# Substitutions in a minibinder against Mycoplasma TsaB

The target is Mycoplasma TsaB, the dimerization subunit of the complex that adds a threonylcarbamoyl group to tRNA. The binding site is a mostly helical surface where a hydrophobic patch lies beside polar and charged side chains.

Target sequence: MYNTFMKIIIDTSNKDLYVALIENGKTLRYKLHENLVKKADALPGTFLEVMGDIKAKEITDFYITLGPGSFTGARTGLVFARSICQMTKANLHTTSSIQLIAGPNGEKEVFIDARSKKSYYAKVKNGQLQESITLVPFQDSTIQAFDNLIKNPEEYLSLFNLEEDIFNVHPYYIKDAKIGGN

Starting sequence of the 74-residue minibinder: NYEEMLEKYAKAFLKLFPLEEADKAVDVFLRNYIEENKVPKKNTDDGKLLEDLEEAIQTRKRVLRRHRARVAAR

The predicted pose of the binder on its target:
């Protein structure tokens, strides 16, 4: 083994399923399933395909998204990654779907379909949320450019935060922020 | 089908971890899954489904332990 640091990115929190294995700052293998409805059903098989013969103990860091987008999807990805980290002592890093879509550079306004004629929304600057994620009237979802994430994964790792307590991590749950009030 | 879905996760962990750690890995996953999928009892079938899936996973975990014990006895 030439590299002591193998990293995994998992995004189950929006409309797509993405799993990537990163070695030496480069994507070694990945799978992208666009617009996949049953992401929870597909996640374990997809992960095994990306891992090949690599065992869980060889992964030093997991990078996952917590939504918003698909709460069930985010929960599934979190449970899967946290369980492995609990067993192997790998680090768990998290970010929002908003930040992953925005990417690490520039200023962006990101919209994700939240159904019911609404969108999840926040402004992002250089990968960092500039405000709390809220519900706003529907706008077309911002396109996620997986090509750049695949080609330049190391740039995206700065979007994520290391979780000191992996059991105090929960998917985004955003409800009634502007409509239901208190 | 949730039972079939959760069996895929258990099988994945059996491939990802050495045999001697596999039971613990599946147990860790089940506990995390149940904890994150707790819902208020009203207005949800998810609570009963999770109980049924937990029972199914425990049964499959027991079968794995028996298989491992038989292999080790050879």
């Amino acid at each position: 083994m030439y590299n002591t640091f193998m990293k995994i990115i998992i995004d189950t929190s929006n409309k797509d399923l993405y799993v990537a294995l990163i070695e030496n700052g480069k994507t070694l293998r990945y799978k992208l399933h666009e617009n996949l409805v049953k992401k929870a059903d597909a996640l374990p098989g997809t992960f095994l395909e990306v891992m090949g013969d690599i065992k869980a103990k060889e992964i030093t860091d997991f990078y996952i998204t917590l939504g918003p987008g698909s709460f069930t999807g985010a929960r599934t990805g979190l449970v899967f990654a946290r369980s492995i980290c609990q067993m192997t002592k790998a680090n768990l890093h998290t970010t929002s779907s908003i930040q992953l879509i925005a990417g690490p550079n520039g200023e962006k306004e990101v919209f994700i379909d939240a159904r019911s004629k609404k969108s999840y929304y926040a402004k992002v600057k250089n990968g960092q949320l500039q405000e709390s994620i809220t519900l706003v009237p529907f706008q077309d979802s911002t396109i996620q450019a997986f090509d750049n994430l695949i080609k330049n994964p190391e740039e995206y790792l700065s979007l994520f935060n290391l979780e000191e307590d992996i059991f105090n991590v929960h998917p985004y749950y955003i409800k009634d922020a502007k409509i239901g009030g208190n | 089908n949730y039972e079939e879905m959760l069996e895929k996760y258990a099988k994945a962990f059996l491939k990802l971890f050495p045999l001697e750690e596999a039971d613990k890995a599946v147990d860790v996953f089940l506990r995390n899954y149940i904890e994150e999928n707790k819902v208020p009892k009203k207005n949800t079938d998810d609570g009963k489904l999770l109980e049924d899936l937990e029972e199914a996973i425990q049964t499959r975990k027991r079968v794995l332990r028996r298989h491992r014990a038989r292999v080790a006895a050879r």

At the start, binder helix 1 runs past target Ala40, Pro44 and Leu48, and the following loop rests against target Ile84 and Met87. Binder helix 2 follows the target from Arg75 to Met87. All structures here are computed, and the effects on binding are predicted from them rather than measured. Substitutions always refer to the binder, and the starting design is the initial running best.

## 1. Y9V/L16F/A25L/N37D

Applied to this binder, Y9V/L16F/A25L/N37D is predicted to be highly detrimental to binding, and it is not kept. In the starting binder, Tyr9 hydrogen-bonds to the backbone of target Ala40, and Leu16 nestles against target Phe47, Leu48 and Met51. Binder Ala25 and Asn37 meet target Met87 and Arg75, respectively. The mutant cannot be placed reliably on the target, so its contacts are unknown. Larger side chains at positions 16 and 25 may crowd the interface, but no single substitution can be blamed.

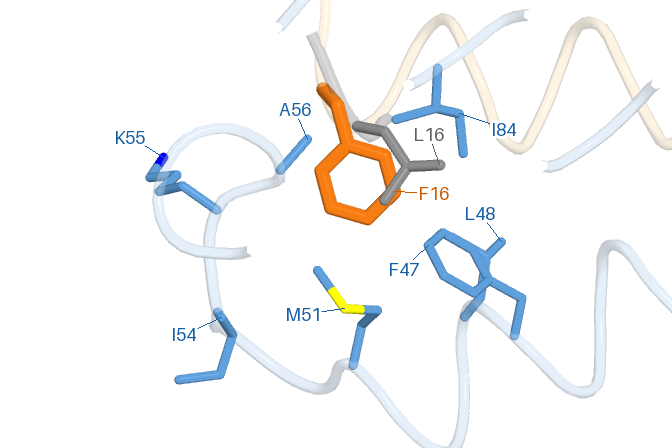
L16F, with the old side chain in gray, the new one in orange and target residues including Phe47, Leu48 and Met51 in blue. Throughout, dashed lines are the polar contacts of just the one model drawn; only those that persist from model to model count as bonds in the text.

## 2. Y9H

According to the model, Y9H likely has little effect on binding, so the running best stays. Histidine at this helix 1 position preserves the hydrogen bond to the target Ala40 backbone and the contact with target Pro44, while losing the packing against target Ala40 and Phe80. A smaller ring that can still donate a hydrogen bond appears sufficient.

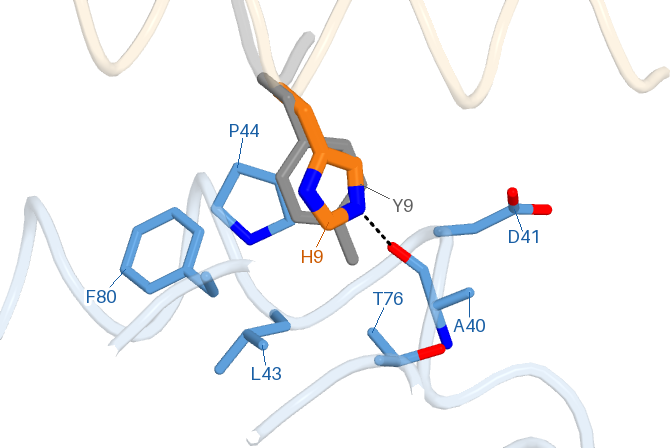
Y9H with target residues including Ala40, Pro44 and Phe80.

## 3. N37Q

In this binder, N37Q is not expected to alter binding appreciably, and it is set aside. Binder Asn37, in helix 2, hydrogen-bonds to target Arg75, whereas the longer glutamine only grazes it. Some contacts with target Arg82 also disappear, and binder Lys41 approaches the like-charged target Arg75. New packing by helix 1 against target Asp41 and Ser83 may offset these changes.

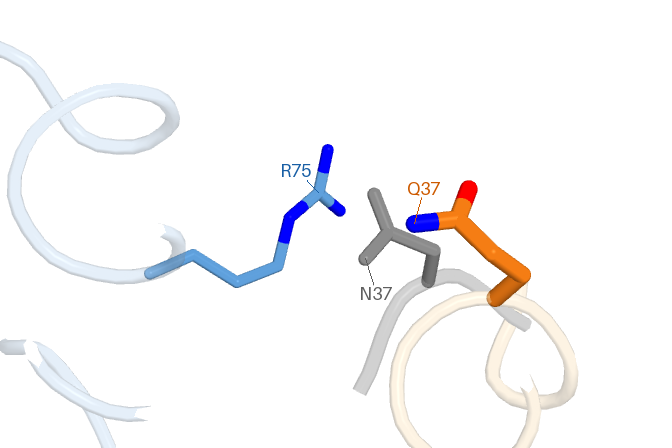
N37Q beside target Arg75.

## 4. V28A/F29I/N32S/E36V

Computationally, the binder carrying V28A/F29I/N32S/E36V binds comparably to the running best and does not replace it. Along helix 2, binder Ala28 still meets target Ser83, Gln86 and Met87, while binder Ile29 makes less contact than phenylalanine. Binder Ser32 retains a hydrogen bond to target Arg82 and trades those to target Ser83 and Gln86 for one to the target Val79 backbone. Binder Val36 cannot form the salt bridge with target Arg82 but reaches target Pro171. This face seems to accept smaller side chains when alternative contacts form.

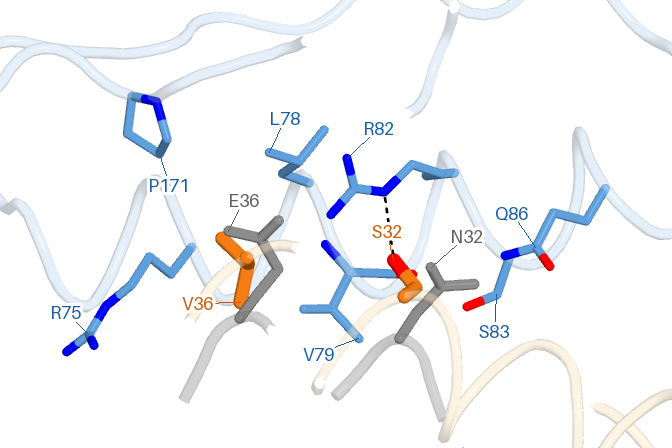
E36V and N32S with target residues including Arg75, Val79, Arg82 and Pro171.

## 5. F17S/E21W/N32V/E36Y

F17S/E21W/N32V/E36Y is predicted to be very harmful to binding and is rejected. Binder Phe17, in the loop after helix 1, lies against target Ala56, Ile84, Met87 and Thr88, whereas serine holds no lasting contact. Binder Val32 and Tyr36 also disengage, giving up the hydrogen bonds and salt bridge around target Arg82. Binder Trp21 gains packing against target Met87, but the whole binder sits differently. Losing a hydrophobic anchor and polar contacts together is a plausible cause, although their shares cannot be separated.

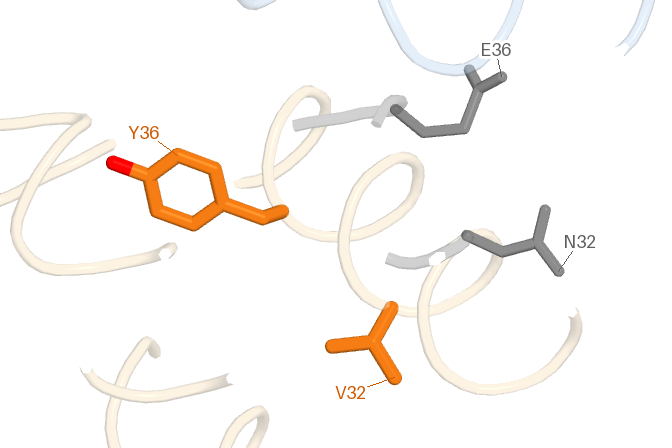
E36Y and N32V, with the previous binder superimposed on the new pose.

## 6. M5K/A12W/F17Y/V28H

From what the model says, M5K/A12W/F17Y/V28H likely diminishes binding greatly, and the running best is unchanged. The original side chains are all nonpolar: binder Met5 touches target Ala40, binder Ala12 faces target Leu48, and binder Phe17 and Val28 both meet target Met87. No dependable arrangement emerges for the mutant complex. Added bulk and polarity may suit these close contacts poorly, but there are no new contacts with which to check this.

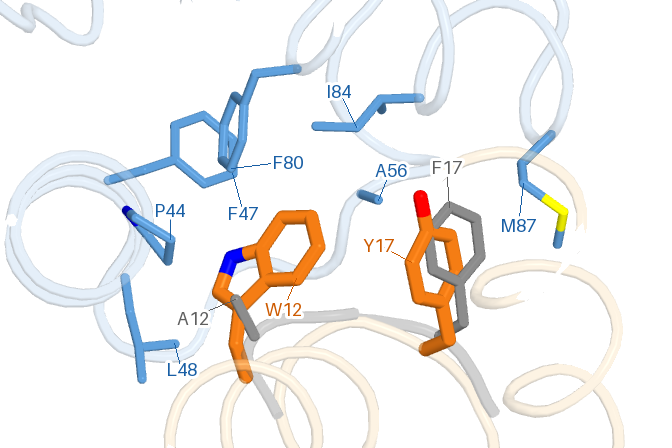
F17Y and A12W with target residues including Leu48, Ala56, Ile84 and Met87.

## 7. M5L/A12Y/F13H/V28L

In this binder, M5L/A12Y/F13H/V28L sharply reduces predicted binding and is dropped. Binder Phe13, in helix 1, contacts target Phe80 and Ile84, while the more polar histidine leaves both and only brushes target Ser83. Binder Leu5 makes faint contact, and binder Leu28 no longer reaches target Ser83, which also loses its hydrogen bond to binder Asn32. Binder Tyr12 spreads across target Pro44, Gly45 and Leu48, evidently without compensating. Lost hydrophobic packing at position 13 may contribute, but it is not tested separately.

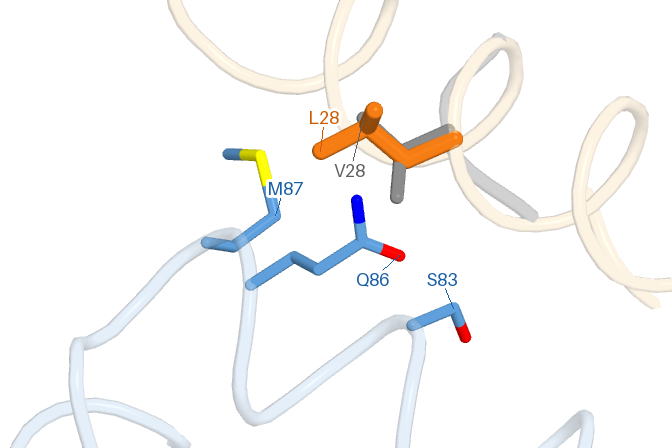
V28L with target Ser83, Gln86 and Met87.

## 8. V28I

In the calculations, the V28I mutant binds about as well as the running best, which is retained. Isoleucine meets the same target residues as valine: Ser83, Gln86 and Met87. Both side chains are hydrophobic and β-branched, and the extra carbon seems to fit without adding anything useful.

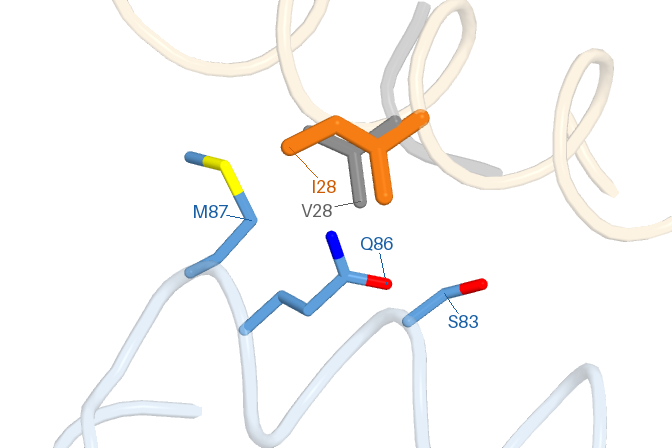
V28I with target Ser83, Gln86 and Met87.

## 9. F29L

Applied to this binder, F29L is predicted to be neutral for binding and is not carried forward. Leucine in helix 2 keeps the contact with target Ser83 but loses target Val79, while binder Phe13 also comes to touch target Ser83. An aromatic ring appears unnecessary at position 29.

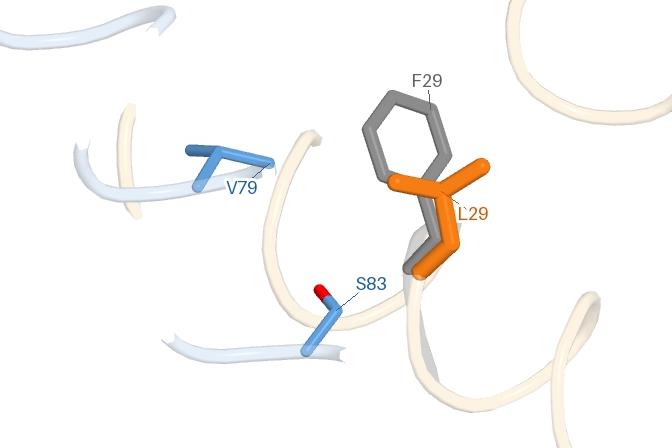
F29L with target Val79 and Ser83.

## 10. R60A

The model indicates that R60A likely enhances binding greatly, and this mutant becomes the running best. Position 60 lies in binder helix 3, where neither arginine nor alanine makes a persistent contact with the target. Elsewhere, binder Met5, Phe13 and Val39 gain contacts with target Asp41, Ser83 and His170, respectively, while some contacts with target Arg75 and Arg82 are lost.

These shifts do not readily explain so large a gain. Alanine may stabilize the helix, or removing a positive charge may ease the approach to a site bearing several basic residues, but both ideas are conjecture.

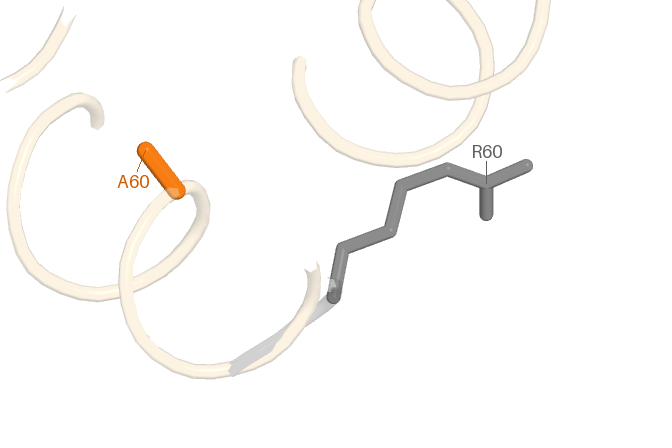
R60A, with the previous binder superimposed on the new pose.

## 11. Y9H/F29M/P40A/N43Q

In the R60A binder, Y9H/F29M/P40A/N43Q boosts predicted binding, and all four substitutions join the running best. Binder His9 keeps the hydrogen bond to the target Ala40 backbone, and binder Met29 stays against target Ser83, though both cover less surface than their predecessors. Later in helix 2, binder Ala40 preserves proline's contact with target Phe71, and binder Gln43 settles against target Tyr173, which asparagine hardly reaches.

Replacing proline may regularize the helix, and glutamine's extra length may improve packing. Y9H alone is neutral in the starting design, which hints that the other substitutions matter, but none of them is isolated.

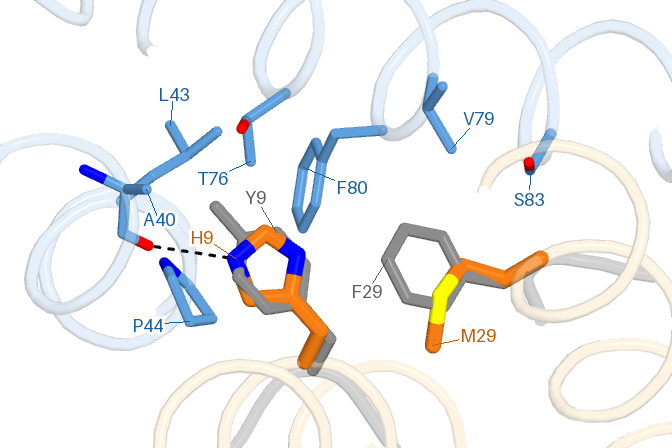
Y9H and F29M with target residues including Ala40, Pro44, Phe80 and Ser83.

## 12. K15H

Computationally, the binder carrying K15H binds on a par with the running best, so lysine stays. Either residue at this helix 1 position leans on target Leu48 and hydrogen-bonds through its own backbone to target Lys55. That bond requires no particular side chain, which probably explains the tolerance.

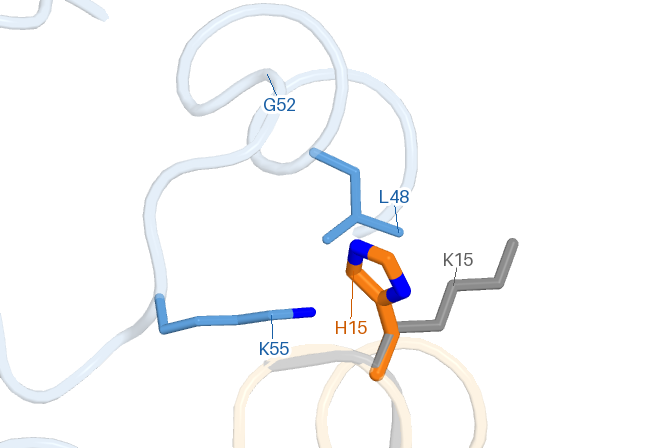
K15H with target Leu48, Gly52 and Lys55.

## 13. T44F

T44F is predicted to be neutral for binding and is not adopted. Binder Thr44, in the loop after helix 2, hydrogen-bonds to target Tyr173. Phenylalanine gives up that bond but lies against target Phe71, Tyr173, Lys175 and Ile179. Target Tyr173 also gains a hydrogen bond to binder Glu36 and loses its contact with binder Leu49. The wider packing may simply balance what is lost.

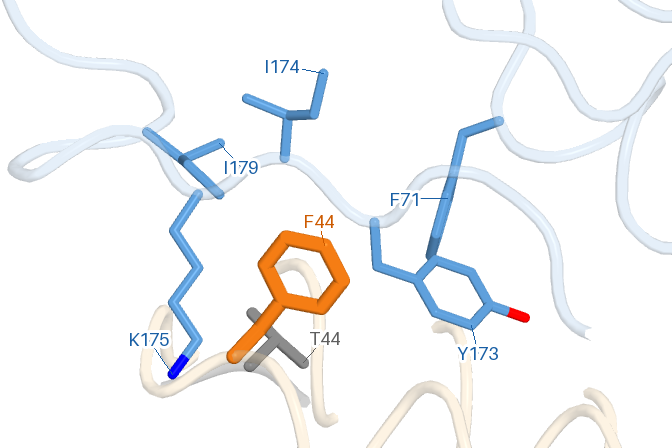
T44F with target residues including Phe71, Tyr173, Lys175 and Ile179.

## 14. L49K

Judging by the model, L49K likely leaves binding much the same, and the running best stands. Binder Leu49, in helix 3, touches target Phe71 and Tyr173. Lysine keeps only the former contact, presumably through its aliphatic stem. Target Tyr173 also parts from binder Thr44 but picks up binder Glu36 and Ala40, suggesting that this edge of the interface can rearrange at little cost.

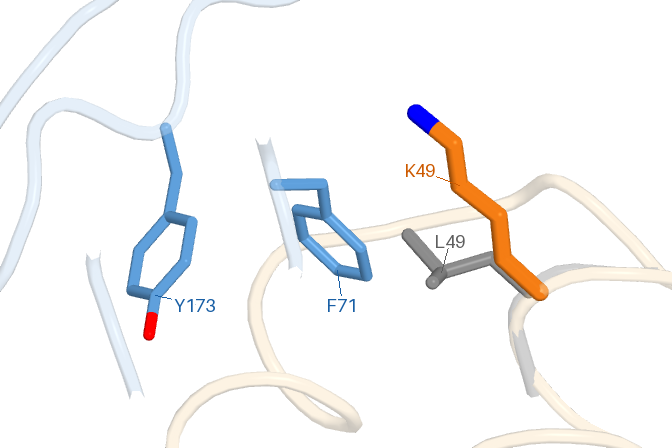
L49K with target Phe71 and Tyr173.

## 15. F13L

In this binder, F13L does not noticeably alter modelled binding, and phenylalanine is retained. Leucine stays against target Ile84 but falls short of target Phe80 and Ser83. Alongside mutant 7, where histidine loses target Ile84, this suggests that hydrophobic character matters more than aromaticity at position 13, although that mutant carries other substitutions.

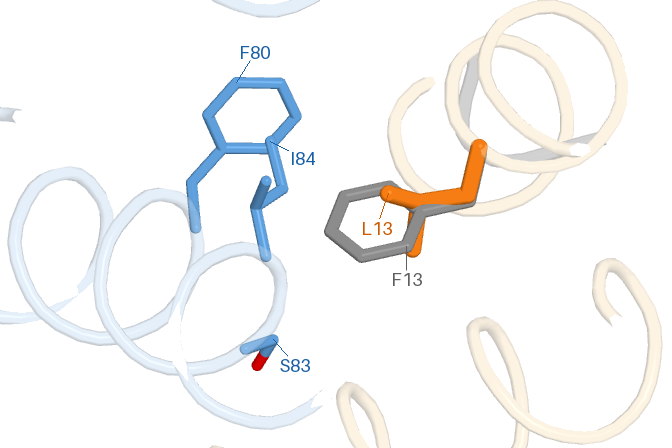
F13L with target Phe80, Ser83 and Ile84.

## 16. M5N/L16Y/M29Q/D46L

By computation, the binder carrying M5N/L16Y/M29Q/D46L binds far less favorably than the running best, and it is discarded. Before substitution, binder Met5 contacts target Ala40 and Asp41, binder Leu16 fits against target Phe47, Leu48 and Met51, and binder Met29 meets target Ser83. Binder Asp46 only skims target Tyr173. The mutant's position on the target is too uncertain to assign contacts. As in mutant 1, a large aromatic residue at position 16 may fit poorly, but replacing both methionines with polar amides could also contribute.

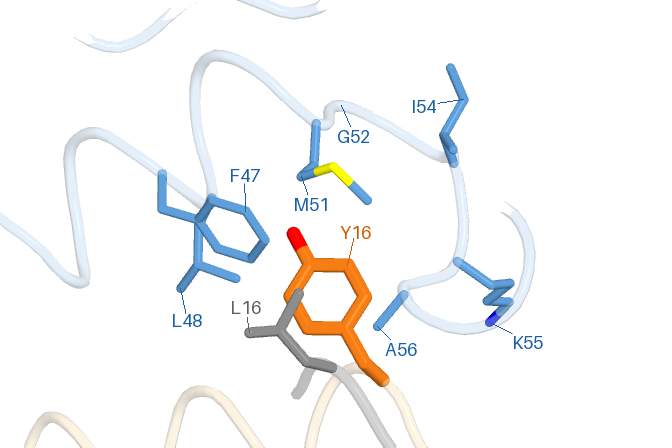
L16Y with target residues including Phe47, Leu48, Met51 and Ala56.

## The best design and what the predictions favor

The best design overall is mutant 11, which carries Y9H/F29M/P40A/N43Q/R60A and is predicted to bind far better than the starting design.

Final sequence: NYEEMLEKHAKAFLKLFPLEEADKAVDVMLRNYIEENKVAKKQTDDGKLLEDLEEAIQTAKRVLRRHRARVAAR

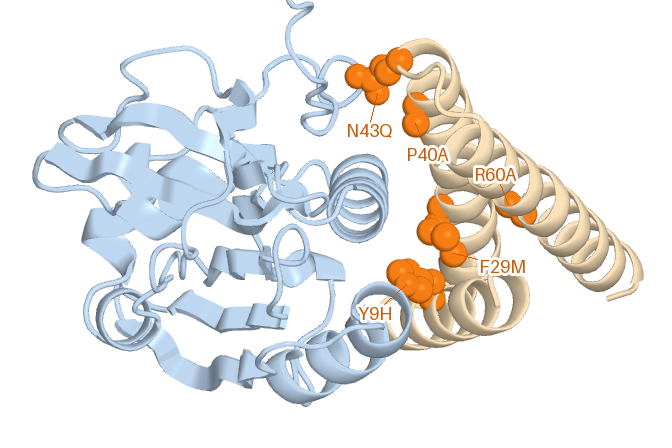
The final complex, with the target in pale blue, the binder in pale orange and side chains that differ from the start as orange spheres.

The predictions favor a hydrophobic center formed by binder Phe13, Leu16 and Phe17, facing target Phe47, Leu48, Met51, Phe80, Ile84 and Met87. Leucine also serves at position 13. Nearby, binder position 28 accepts valine or isoleucine, and position 29 accepts several nonpolar side chains. Tyrosine or histidine at position 9 supplies a hydrogen bond to the target Ala40 backbone.

Binder Asn32, Glu36 and Asn37 provide polar partners for target Arg75, Arg82, Ser83 and Gln86, though individual bonds appear replaceable. Binder Ala40 and Gln43, favored as part of a group, meet target Phe71 and Tyr173, where further aromatic packing brings no predicted gain. Away from the interface, alanine is strongly favored over arginine at binder position 60.

The predictions disfavor combinations that put bulky aromatics at binder positions 12 or 16, or more polar residues at positions 13 or 17. These warnings all come from mutants with several substitutions, so they apply most firmly to disturbing several parts of the interface at once.